Q: Which surface of the target does this antibody cover? The target is a transcription elongation factor from Thermoprotei, possibly just one domain, and the binder is an Fv.

Target sequence: MGKRRKKYKRVVKRIPKIPTVFQCPRCGAKTLSIKFEKLDTPGFKRAIISCGSCGLYAEYPQPVPEILQAVDVYAKFLDLYLEGSIKVETRKPGEGSGLGEGQQLPEGET

Starting design: VH: QVQLVQSGAEVKKPGSSVKVSCKASGGTFSSSIFSWVRQAPGQGLEYLGYILVSLDLTRYNQKFKGRVTITADKSTSTAYMELSSLRSEDTAVYYCARGDYDYYSGGPLEYWGQGTMVTVSS VL: DVVMTQSPLSLPVTLGQPASISCRSSQSRDAELASLSFYWFQQRPGQSPRRLIYKASNRDSGVPDRFSGSGSGTDFTLKISRVEAEDVGVYYCMQIFEGLWTFGQGTKLEIK

Predicted structure:
């Protein structure tokens, strides 16, 4: 395998503007976003993937190194999505159907 | 109900191409993955590639890279697989398969077509 | 390249007795991801393949509960608790890794 990567290894001149929204693999809309949350483990962060159009929601299954950007996580997420190896839910943030109102009965996800 | 109906059997000469169709009914075509798998007589299953319709994104088994083209037509709810530069070893039944991806159901290769026999002979 | 190795390749079974089919992946990855990308298929004589088990252990709709899948990491097992005549056919494991979909060689189950 002589080449370390097909992408010319660090010969890319300038990194173009980094995308903040991506095309959702479920619905095709350009409303997929990736948010990062701090972890107790130094050097790592948690990645949450969500689509504003179809409600796709996924948590990246492993801690993500701090240096990775949303576009890097999107590429990895897409690989896992196409494999069927990532848990994907449908959520409607802001619908709050009983989850934030202090209901005491743990109904479980359905 | 999801159904996949493939085009009929074909007899081809070496060096030619074949294009197999896979008409889908039921479900949501635009959010599905369509995959192609073949089986030579008396042999096991061999993956060719797939298309994720929502992104028009294809991936191919490197063994067939350069000879396989997979497409989808949303207006007719039909997926296609074209294999070029045919050889006698390409003689096989070609299956299309469909899946949706989520954690609790779906995923790849959930529904299968009836298969299309492609015979390559001189 | 990923290789999926099934054992046994031929499995004669007496009706009503249990059957077990193993599948080993040549690749190593996180155990949960390995399970989420692992599938079992059944192909009865003269028919198209049918998915039996998705994500290592989940039965597809209409699959009898005598079928069960288990395993993680590199080693996966399909079990049939009591073999019936309709179970005759070839069983394939399959795993997806980095865009590569790899089937095992198949295990032919037949009635003694």
């Amino acid at each position: 395998m002589g080449k370390r990567r097909k992408k010319y290894k660090r010969v890319v001149k300038r990194i173009p503007k980094i995308p903040t929204v991506f095309q959702c693999p479920r619905c095709g809309a350009k409303t997929l976003s990736i948010k990062f949350e701090k972890l107790d483990t130094p050097g790592f962060k948690r990645a949450i993937i969500s689509c504003g159009s179809c409600g796709l929601y996924a948590e990246y299954p492993q801690p993500v190194p701090e240096i990775l950007q949303a576009v890097d996580v999107y590429a990895k997420f897409l690989d896992l999505y196409l494999e069927g190896s990532i848990k994907v839910e449908t959520r409607k943030p802001g619908e709050g159907s009983g989850l934030g109102e202090g209901q005491q009965l743990p109904e479980g996800e359905t | 109900q999801v159904q996949l109906v493939q085009s009929g059997a074909e007899v081809k000469k070496p060096g030619s191409s074949v294009k197999v169709s896979c008409k889908a009914s039921g479900g949501t075509f635009s959010s599905s993955i369509f995959s192609w798998v073949r089986q030579a007589p008396g042999q096991g299953l061999e993956y060719l590639g797939y298309i994720l319709v929502s992104l028009d994104l294809t991936r191919y088994n490197q063994k067939f890279k350069g000879r396989v083209t997979i497409t989808a037509d949303k207006s007719t709810s039909t997926a296609y697989m074209e294999l070029s530069s045919l050889r006698s070893e390409d003689t096989a039944v070609y299956y299309c398969a469909r899946g949706d991806y989520d954690y609790y159901s779906g995923g790849p290769l959930e529904y299968w077509g009836q298969g299309t026999m492609v015979t390559v002979s001189s | 390249d990923v290789v999926m190795t099934q054992s046994p390749l031929s499995l004669p079974v007496t009706l009503g007795q249990p059957a077990s089919i193993s599948c080993r992946s040549s690749q190593s990855r996180d155990a949960e991801l390995a399970s989420l990308s692992f599938y079992w298929f059944q192909q009865r004589p003269g028919q198209s393949p049918r998915r039996l088990i998705y994500k290592a252990s989940n039965r597809d709709s209409g699959v009898p509960d005598r079928f069960s899948g288990s395993g993680s990491g590199t080693d996966f097992t399909l079990k049939i608790s009591r073999v019936e005549a309709e179970d005759v056919g070839v069983y394939y494991c399959m795993q997806i890794f980095e865009g590569l979909w790899t089937f095992g060689q198949g295990t032919k189950l037949e009635i003694k």

A: It covers a target helix bearing Leu78, Asp79, Tyr81, Leu82 and Glu83, the loop that follows, and another loop around Pro25. Heavy-chain Tyr50, Leu52 and Tyr101 gather around target Leu82, while heavy-chain Arg59 and light-chain Arg29 form salt bridges with target Asp79 and Glu83, respectively. Numbering runs sequentially along each chain, without an antibody scheme.

Nothing here is measured in a lab: structures and effects alike come from a model's predictions. Each design is compared with the template, meaning the best design so far.

Q: What happens with heavy-chain Ser54→Phe/Tyr103→Phe and light-chain Asp30→Gln/Leu36→Ser?

A: The design underperforms in silico. In the template, heavy-chain Ser54 hydrogen-bonds to the backbone of target Pro25, heavy-chain Tyr103 rests on target Lys87, and light-chain Leu36 meets target Ser85. Phenylalanine cannot supply serine's hydroxyl bond, but no reliable pose emerges to show which swap matters.

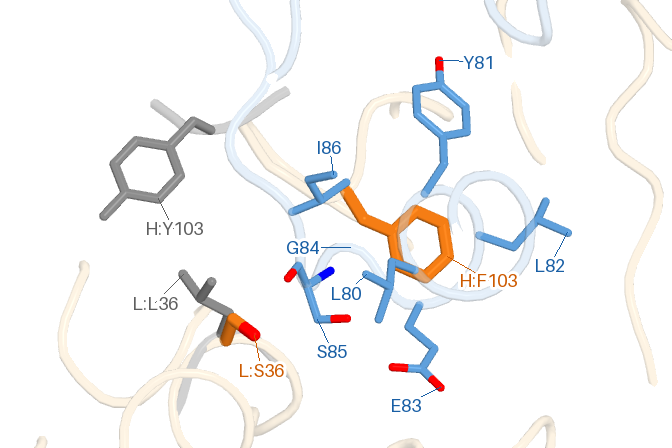
Heavy-chain Tyr103→Phe and light-chain Leu36→Ser are overlaid on the template's pose, with old side chains gray, new ones orange and target Leu80 to Ile86 blue. The close-ups each come from a single predicted structure, whose polar contacts are dashed; the description keeps to bonds found in a majority of the models.

Q: And heavy-chain Asp102→Tyr?

A: It is predicted to be advantageous and enters the template. The aspartate has no lasting contact, whereas the tyrosine lies against target Arg26 and hydrogen-bonds to it through its own backbone. Heavy-chain Ser31 also reaches that arginine. An aromatic ring probably suits the arginine's long chain and flat, charged tip.

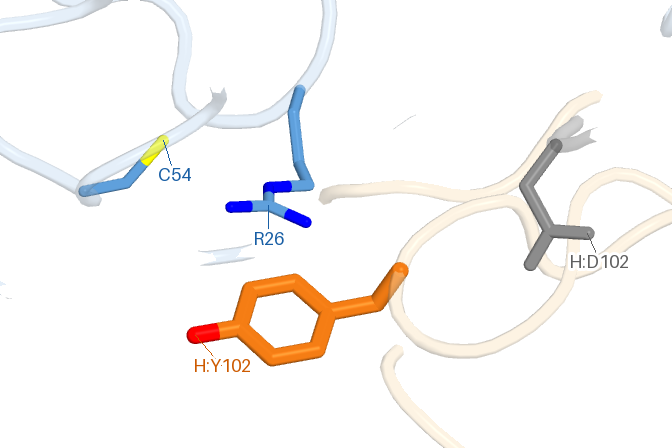
Heavy-chain Asp102→Tyr appears beside target Arg26 and Cys54.

Q: What about heavy-chain Ser105→Leu/Pro108→Tyr with light-chain Arg29→Tyr/Asp30→Gln?

A: That is predicted to be severely damaging. Tyrosine cannot reproduce light-chain Arg29's salt bridge to target Glu83, and a ring replacing heavy-chain Pro108 might crowd target Leu82 and Glu83. Both explanations are tentative because the binder's placement is uncertain.

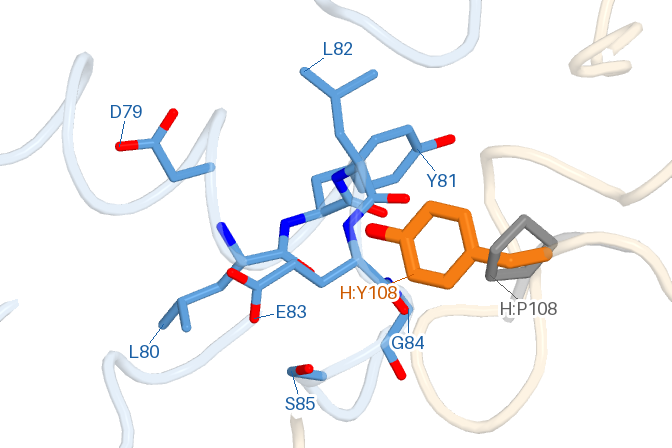
Heavy-chain Pro108→Tyr is laid onto the template's pose near target Asp79 to Ser85.

Q: How does heavy-chain Tyr50→His/Leu52→Tyr/Tyr102→Asp with light-chain Leu33→Ile fare?

A: It underperforms badly in silico, with no dependable pose. The heavy-chain swaps alter two residues touching target Leu82 and remove the ring on target Arg26. Light-chain Leu33 only grazes the target in the template, so it seems the lesser suspect, though blame cannot be assigned.

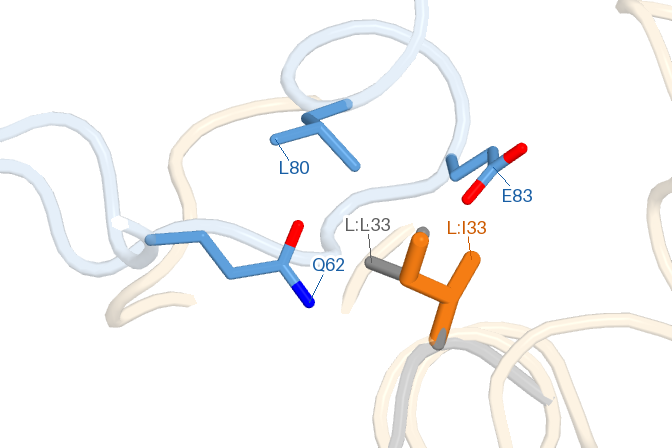
Light-chain Leu33→Ile is overlaid on the template's pose beside target Gln62, Leu80 and Glu83.

Q: What does light-chain Arg29→Ser do alone?

A: It is predicted to be damaging. The salt bridge to target Glu83 disappears, and the short, neutral serine finds no steady partner. Arginine's reach and charge appear useful opposite this acid.

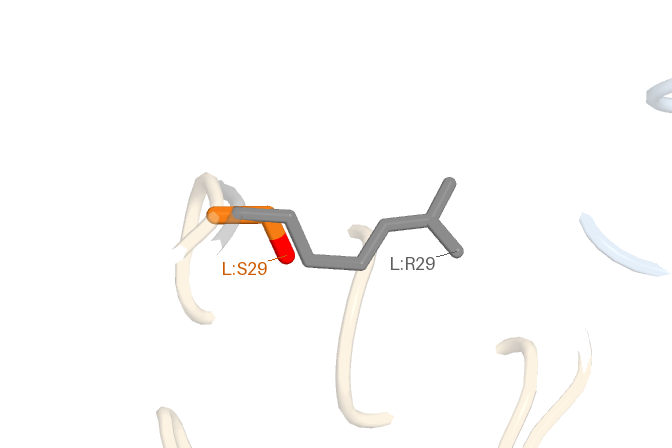
Light-chain Arg29→Ser is shown with no target residue near enough to draw.

Q: And heavy-chain Ile33→Val/Leu55→Ile with light-chain Phe97→Gly/Gly99→Lys?

A: This design outperforms the template in silico, and all four swaps carry forward. Heavy-chain Ile55 keeps target Gln23 and Leu78 but leaves Pro25, while heavy-chain Val33 still just brushes target Leu82. Light-chain Gly97 lightly touches target Glu83, and light-chain Lys99 has no stable contact. The binder shifts, and heavy-chain Tyr102 loses its backbone bond to target Arg26. These contacts do not readily explain the gain.

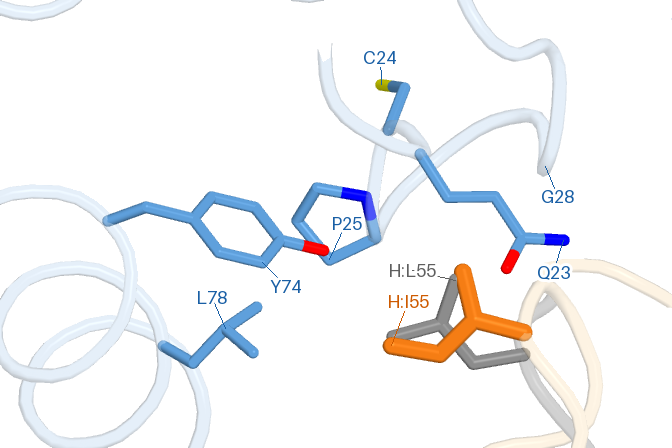
Heavy-chain Leu55→Ile is shown among target Gln23, Pro25, Tyr74 and Leu78.

Q: What follows from heavy-chain Tyr101→Leu?

A: The swap is predicted to be highly damaging. The tyrosine lies across target Tyr81 and Leu82 and hydrogen-bonds to the latter's backbone. With leucine, no convincing pose remains, suggesting that hydrophobicity alone cannot replace the ring and hydroxyl.

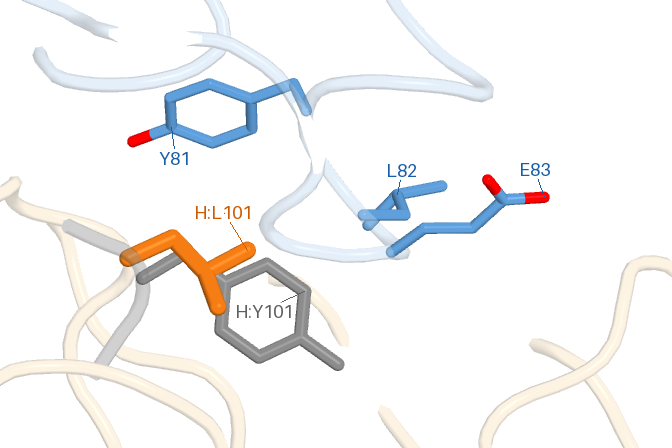
Heavy-chain Tyr101→Leu appears with target Tyr81, Leu82 and Glu83.

Q: How about heavy-chain Ser54→Val/Tyr101→Ala/Tyr104→Asp with light-chain Leu36→Ser?

A: It underperforms in silico. Heavy-chain Val54 trades the hydrogen bond to target Pro25 for packing, heavy-chain Ala101 keeps target Tyr81 but loses Leu82, and light-chain Ser36 leaves target Ser85. The shifted binder gains contacts with target Leu78 and Val88, apparently too little to compensate.

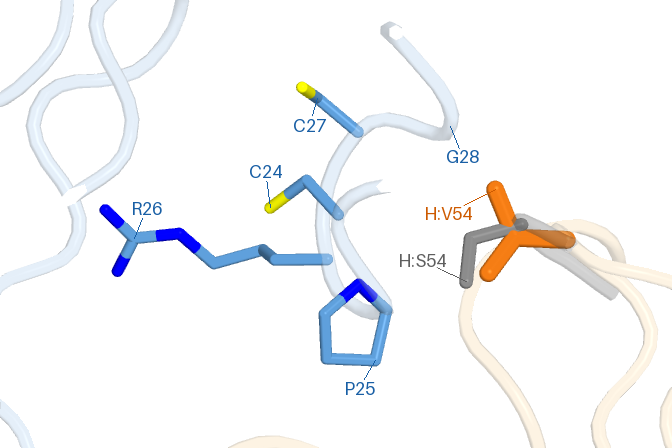
Heavy-chain Ser54→Val is drawn with the target loop from Cys24 to Gly28.

Q: What about heavy-chain Gly107→Leu?

A: It is predicted to be advantageous and joins the template. Neither residue steadily touches the target, but the pose moves. Heavy-chain Tyr101 gains a backbone hydrogen bond to target Tyr81, heavy-chain Ser105 settles against that same residue, and heavy-chain Tyr102 recovers its bond to target Arg26. The benefit looks indirect, perhaps from reshaping or stiffening this loop, CDR-H3.

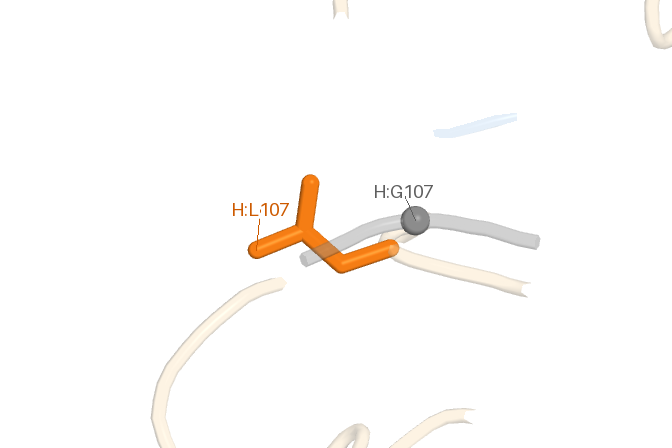
Heavy-chain Gly107→Leu is shown with no target residue within drawing range.

Q: And next door, heavy-chain Gly106→Leu?

A: That underperforms sharply in silico. The glycine makes a backbone-to-backbone hydrogen bond with target Tyr81, and the leucine design cannot be placed reliably. So close an approach may leave little room for a side chain, or depend on glycine's backbone freedom.

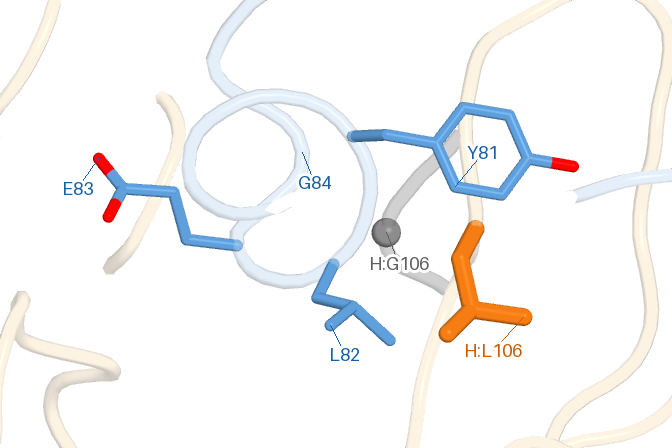
Heavy-chain Gly106→Leu is laid onto the template's pose beside target Tyr81 to Gly84.

Q: What comes of heavy-chain Ser54→Ile/Tyr101→Ser with light-chain Ser35→Tyr/Gly97→Leu?

A: The set is predicted to be strongly damaging. Heavy-chain Ile54 touches target Pro25, Cys27 and Gly28 but lacks serine's hydrogen bond. Heavy-chain Ser101 holds target Tyr81 yet loses Leu82, and the bond to target Arg26 also goes. Neither new light-chain residue engages, so the added bulk seems to buy little.

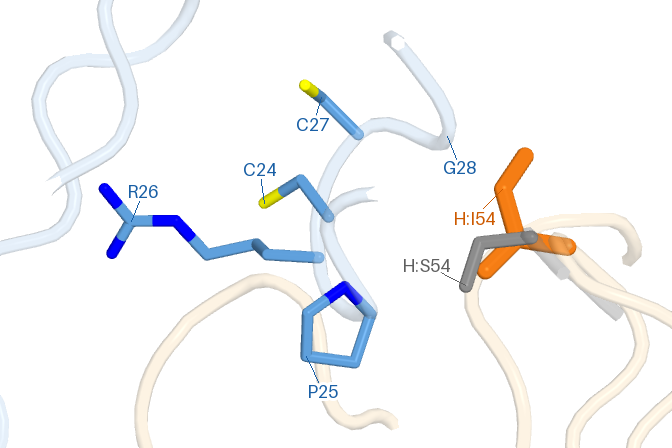
Heavy-chain Ser54→Ile appears beside target Cys24 to Gly28.

Q: And heavy-chain Val33→Ile/Tyr101→Gly with light-chain Leu36→Ser/Trp101→Pro?

A: This design underperforms in silico. Heavy-chain Ile33 now presses on target Leu82, and light-chain Ser36 hydrogen-bonds to target Ser85. However, heavy-chain Gly101 only skims target Tyr81, and light-chain Pro101 loses tryptophan's faint touch on target Leu82. Removing both aromatics plausibly outweighs the gains.

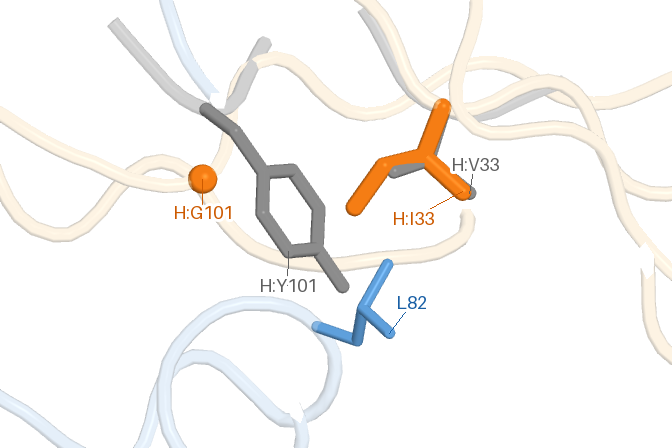
Heavy-chain Tyr101→Gly/Val33→Ile is shown with target Leu82.

Q: How does heavy-chain Tyr101→Phe/Gly106→Asn with light-chain Ser37→Phe/Ile96→Lys do?

A: It is predicted to be very damaging. Heavy-chain Phe101 keeps the packing but lacks the hydroxyl that bonds to target Leu82, and heavy-chain Asn106 loses the backbone bond to target Tyr81. In the shifted pose, light-chain Phe37 meets target Glu83 and Ser85. Light-chain Lys96 gains a salt bridge to that glutamate, but light-chain Arg29 loses its own, so one charge pair merely replaces another.

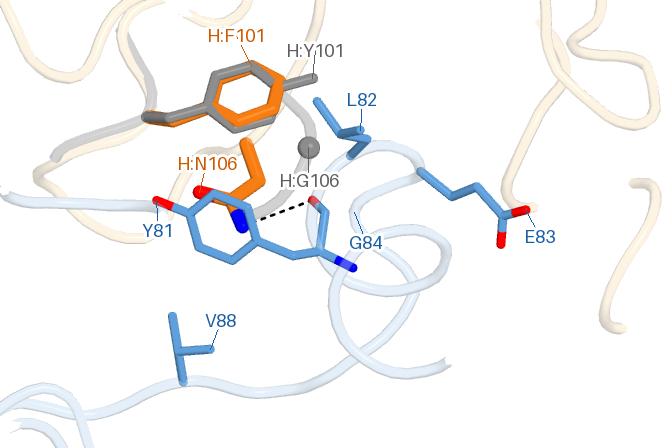
Heavy-chain Tyr101→Phe/Gly106→Asn is drawn with target Tyr81 to Gly84 and Val88.

Q: What about heavy-chain Ile55→Leu/Tyr101→Phe/Ser105→Gly/Gly106→Ile?

A: In silico, it underperforms by a wide margin. Heavy-chain Leu55 regains target Pro25, and heavy-chain Ile106 keeps the backbone bond to target Tyr81, so that bond does not strictly require glycine. But the binder moves: heavy-chain Phe101 leaves target Leu82, heavy-chain Gly105 lacks serine's bond to the backbone of target Ile86, and heavy-chain Tyr102 comes off target Arg26.

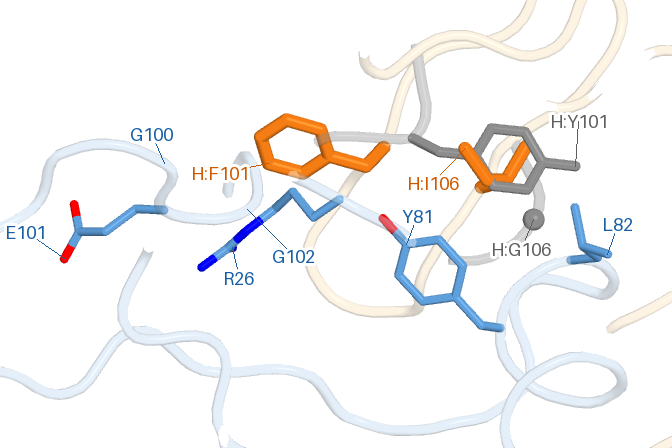
Heavy-chain Tyr101→Phe/Gly106→Ile appears with target residues including Arg26, Tyr81 and Leu82.

Q: And heavy-chain Gly106→Pro alone?

A: It is predicted to be damaging. Proline nestles against target Tyr81, Gly84 and Val88, but it has no amide hydrogen, and the backbone bond to Tyr81 is gone. Heavy-chain Ser105 also loses target Tyr81 and Ile86. The new packing seems a poor exchange.

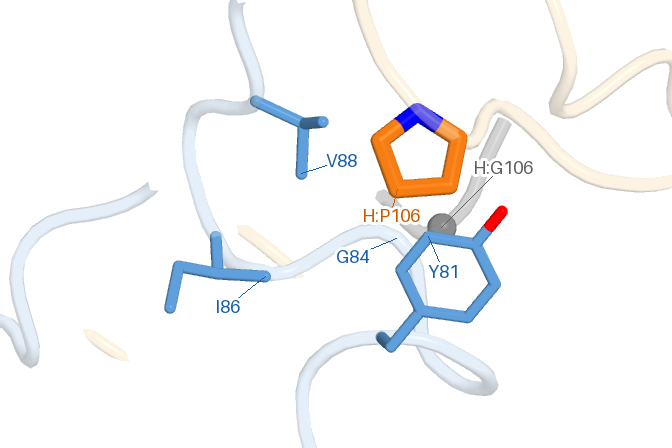
Heavy-chain Gly106→Pro is shown among target Tyr81, Gly84, Ile86 and Val88.

Q: What does light-chain Lys55→Tyr do?

A: It underperforms greatly in silico. The lysine scarcely reaches target Gly84, while the tyrosine hydrogen-bonds to its backbone. Yet the pose shifts, costing heavy-chain Ser105's packing and Gly106's bond at target Tyr81, plus light-chain Leu33's contact with target Ser85. One new bond apparently disturbs a wider network.

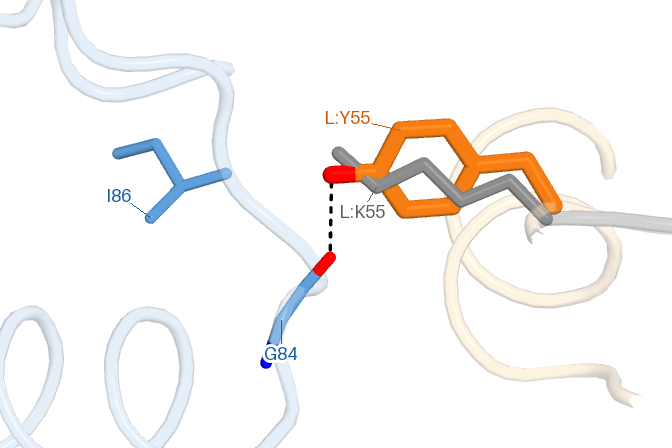
Light-chain Lys55→Tyr appears beside target Gly84 and Ile86.

Q: How about heavy-chain Tyr104→Asp/Gly106→Pro with light-chain Arg29→Leu/Leu36→Ser?

A: The combination is predicted to be tolerated, roughly matching the template, which stays. In a shifted pose, heavy-chain Asp104 forms a salt bridge with target Arg26, hydrogen-bonds to Thr90 and touches Val88 and Glu89, where the tyrosine has no steady partner. This may offset the lost bridge to target Glu83 and bonds to Tyr81 and Ile86. The same aspartate makes no lasting contact in the earlier combination, so its role seems to depend on context.

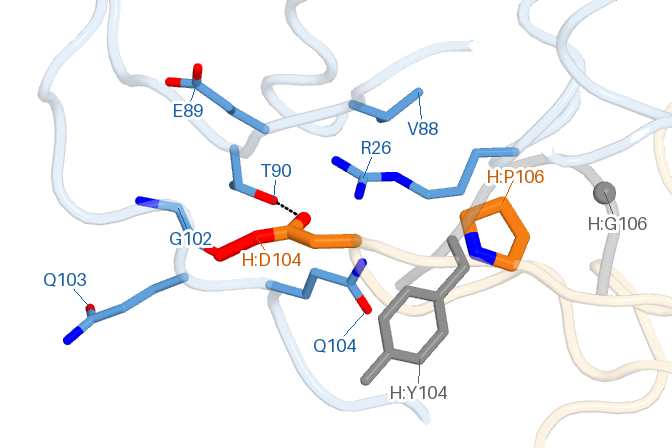
Heavy-chain Tyr104→Asp/Gly106→Pro is drawn with target residues including Arg26, Val88, Glu89 and Thr90.

Q: Which design is best overall?

A: The one carrying heavy-chain Ile33→Val/Leu55→Ile/Asp102→Tyr/Gly107→Leu and light-chain Phe97→Gly/Gly99→Lys. It far outperforms the start in silico, although its interface is predicted with only moderate confidence and places light-chain Glu98 near the like-charged target Asp79.

Final design: VH: QVQLVQSGAEVKKPGSSVKVSCKASGGTFSSSVFSWVRQAPGQGLEYLGYILVSIDLTRYNQKFKGRVTITADKSTSTAYMELSSLRSEDTAVYYCARGDYYYYSGLPLEYWGQGTMVTVSS VL: DVVMTQSPLSLPVTLGQPASISCRSSQSRDAELASLSFYWFQQRPGQSPRRLIYKASNRDSGVPDRFSGSGSGTDFTLKISRVEAEDVGVYYCMQIGEKLWTFGQGTKLEIK

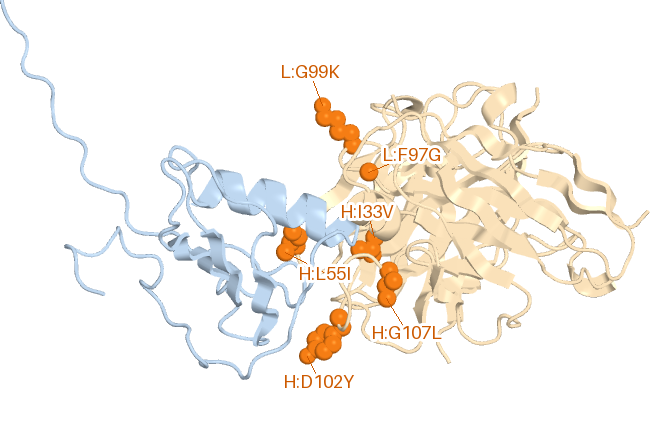
The whole complex shows the target in pale blue and the binder in pale orange, with side chains changed from the start as orange spheres.

Q: So what does this target want from a binder?

A: The predictions favor a CDR-H3 fitted closely to the end of the target helix. On the heavy chain, that means Tyr101's ring and hydroxyl at target Tyr81 and Leu82, Tyr102 against target Arg26, small Ser105 and Gly106 making hydrogen bonds, and Leu107 apparently supporting the loop. Light-chain Arg29 supplies a long, positive partner for target Glu83.

Other contacts are retained without being tested singly. Heavy-chain Tyr50, Leu52 and Ile55 offer hydrophobic surface to target Pro25, Leu78 and Leu82, heavy-chain Ser54 bonds to the backbone of target Pro25, and heavy-chain Arg59 pairs with target Asp79. Light-chain Leu33 and Leu36 cover target Ser85.

The predictions disfavor replacing heavy-chain Tyr101 or Gly106, dropping the bridge to target Glu83 without compensation, and adding contacts at the expense of the backbone bonds around target Tyr81.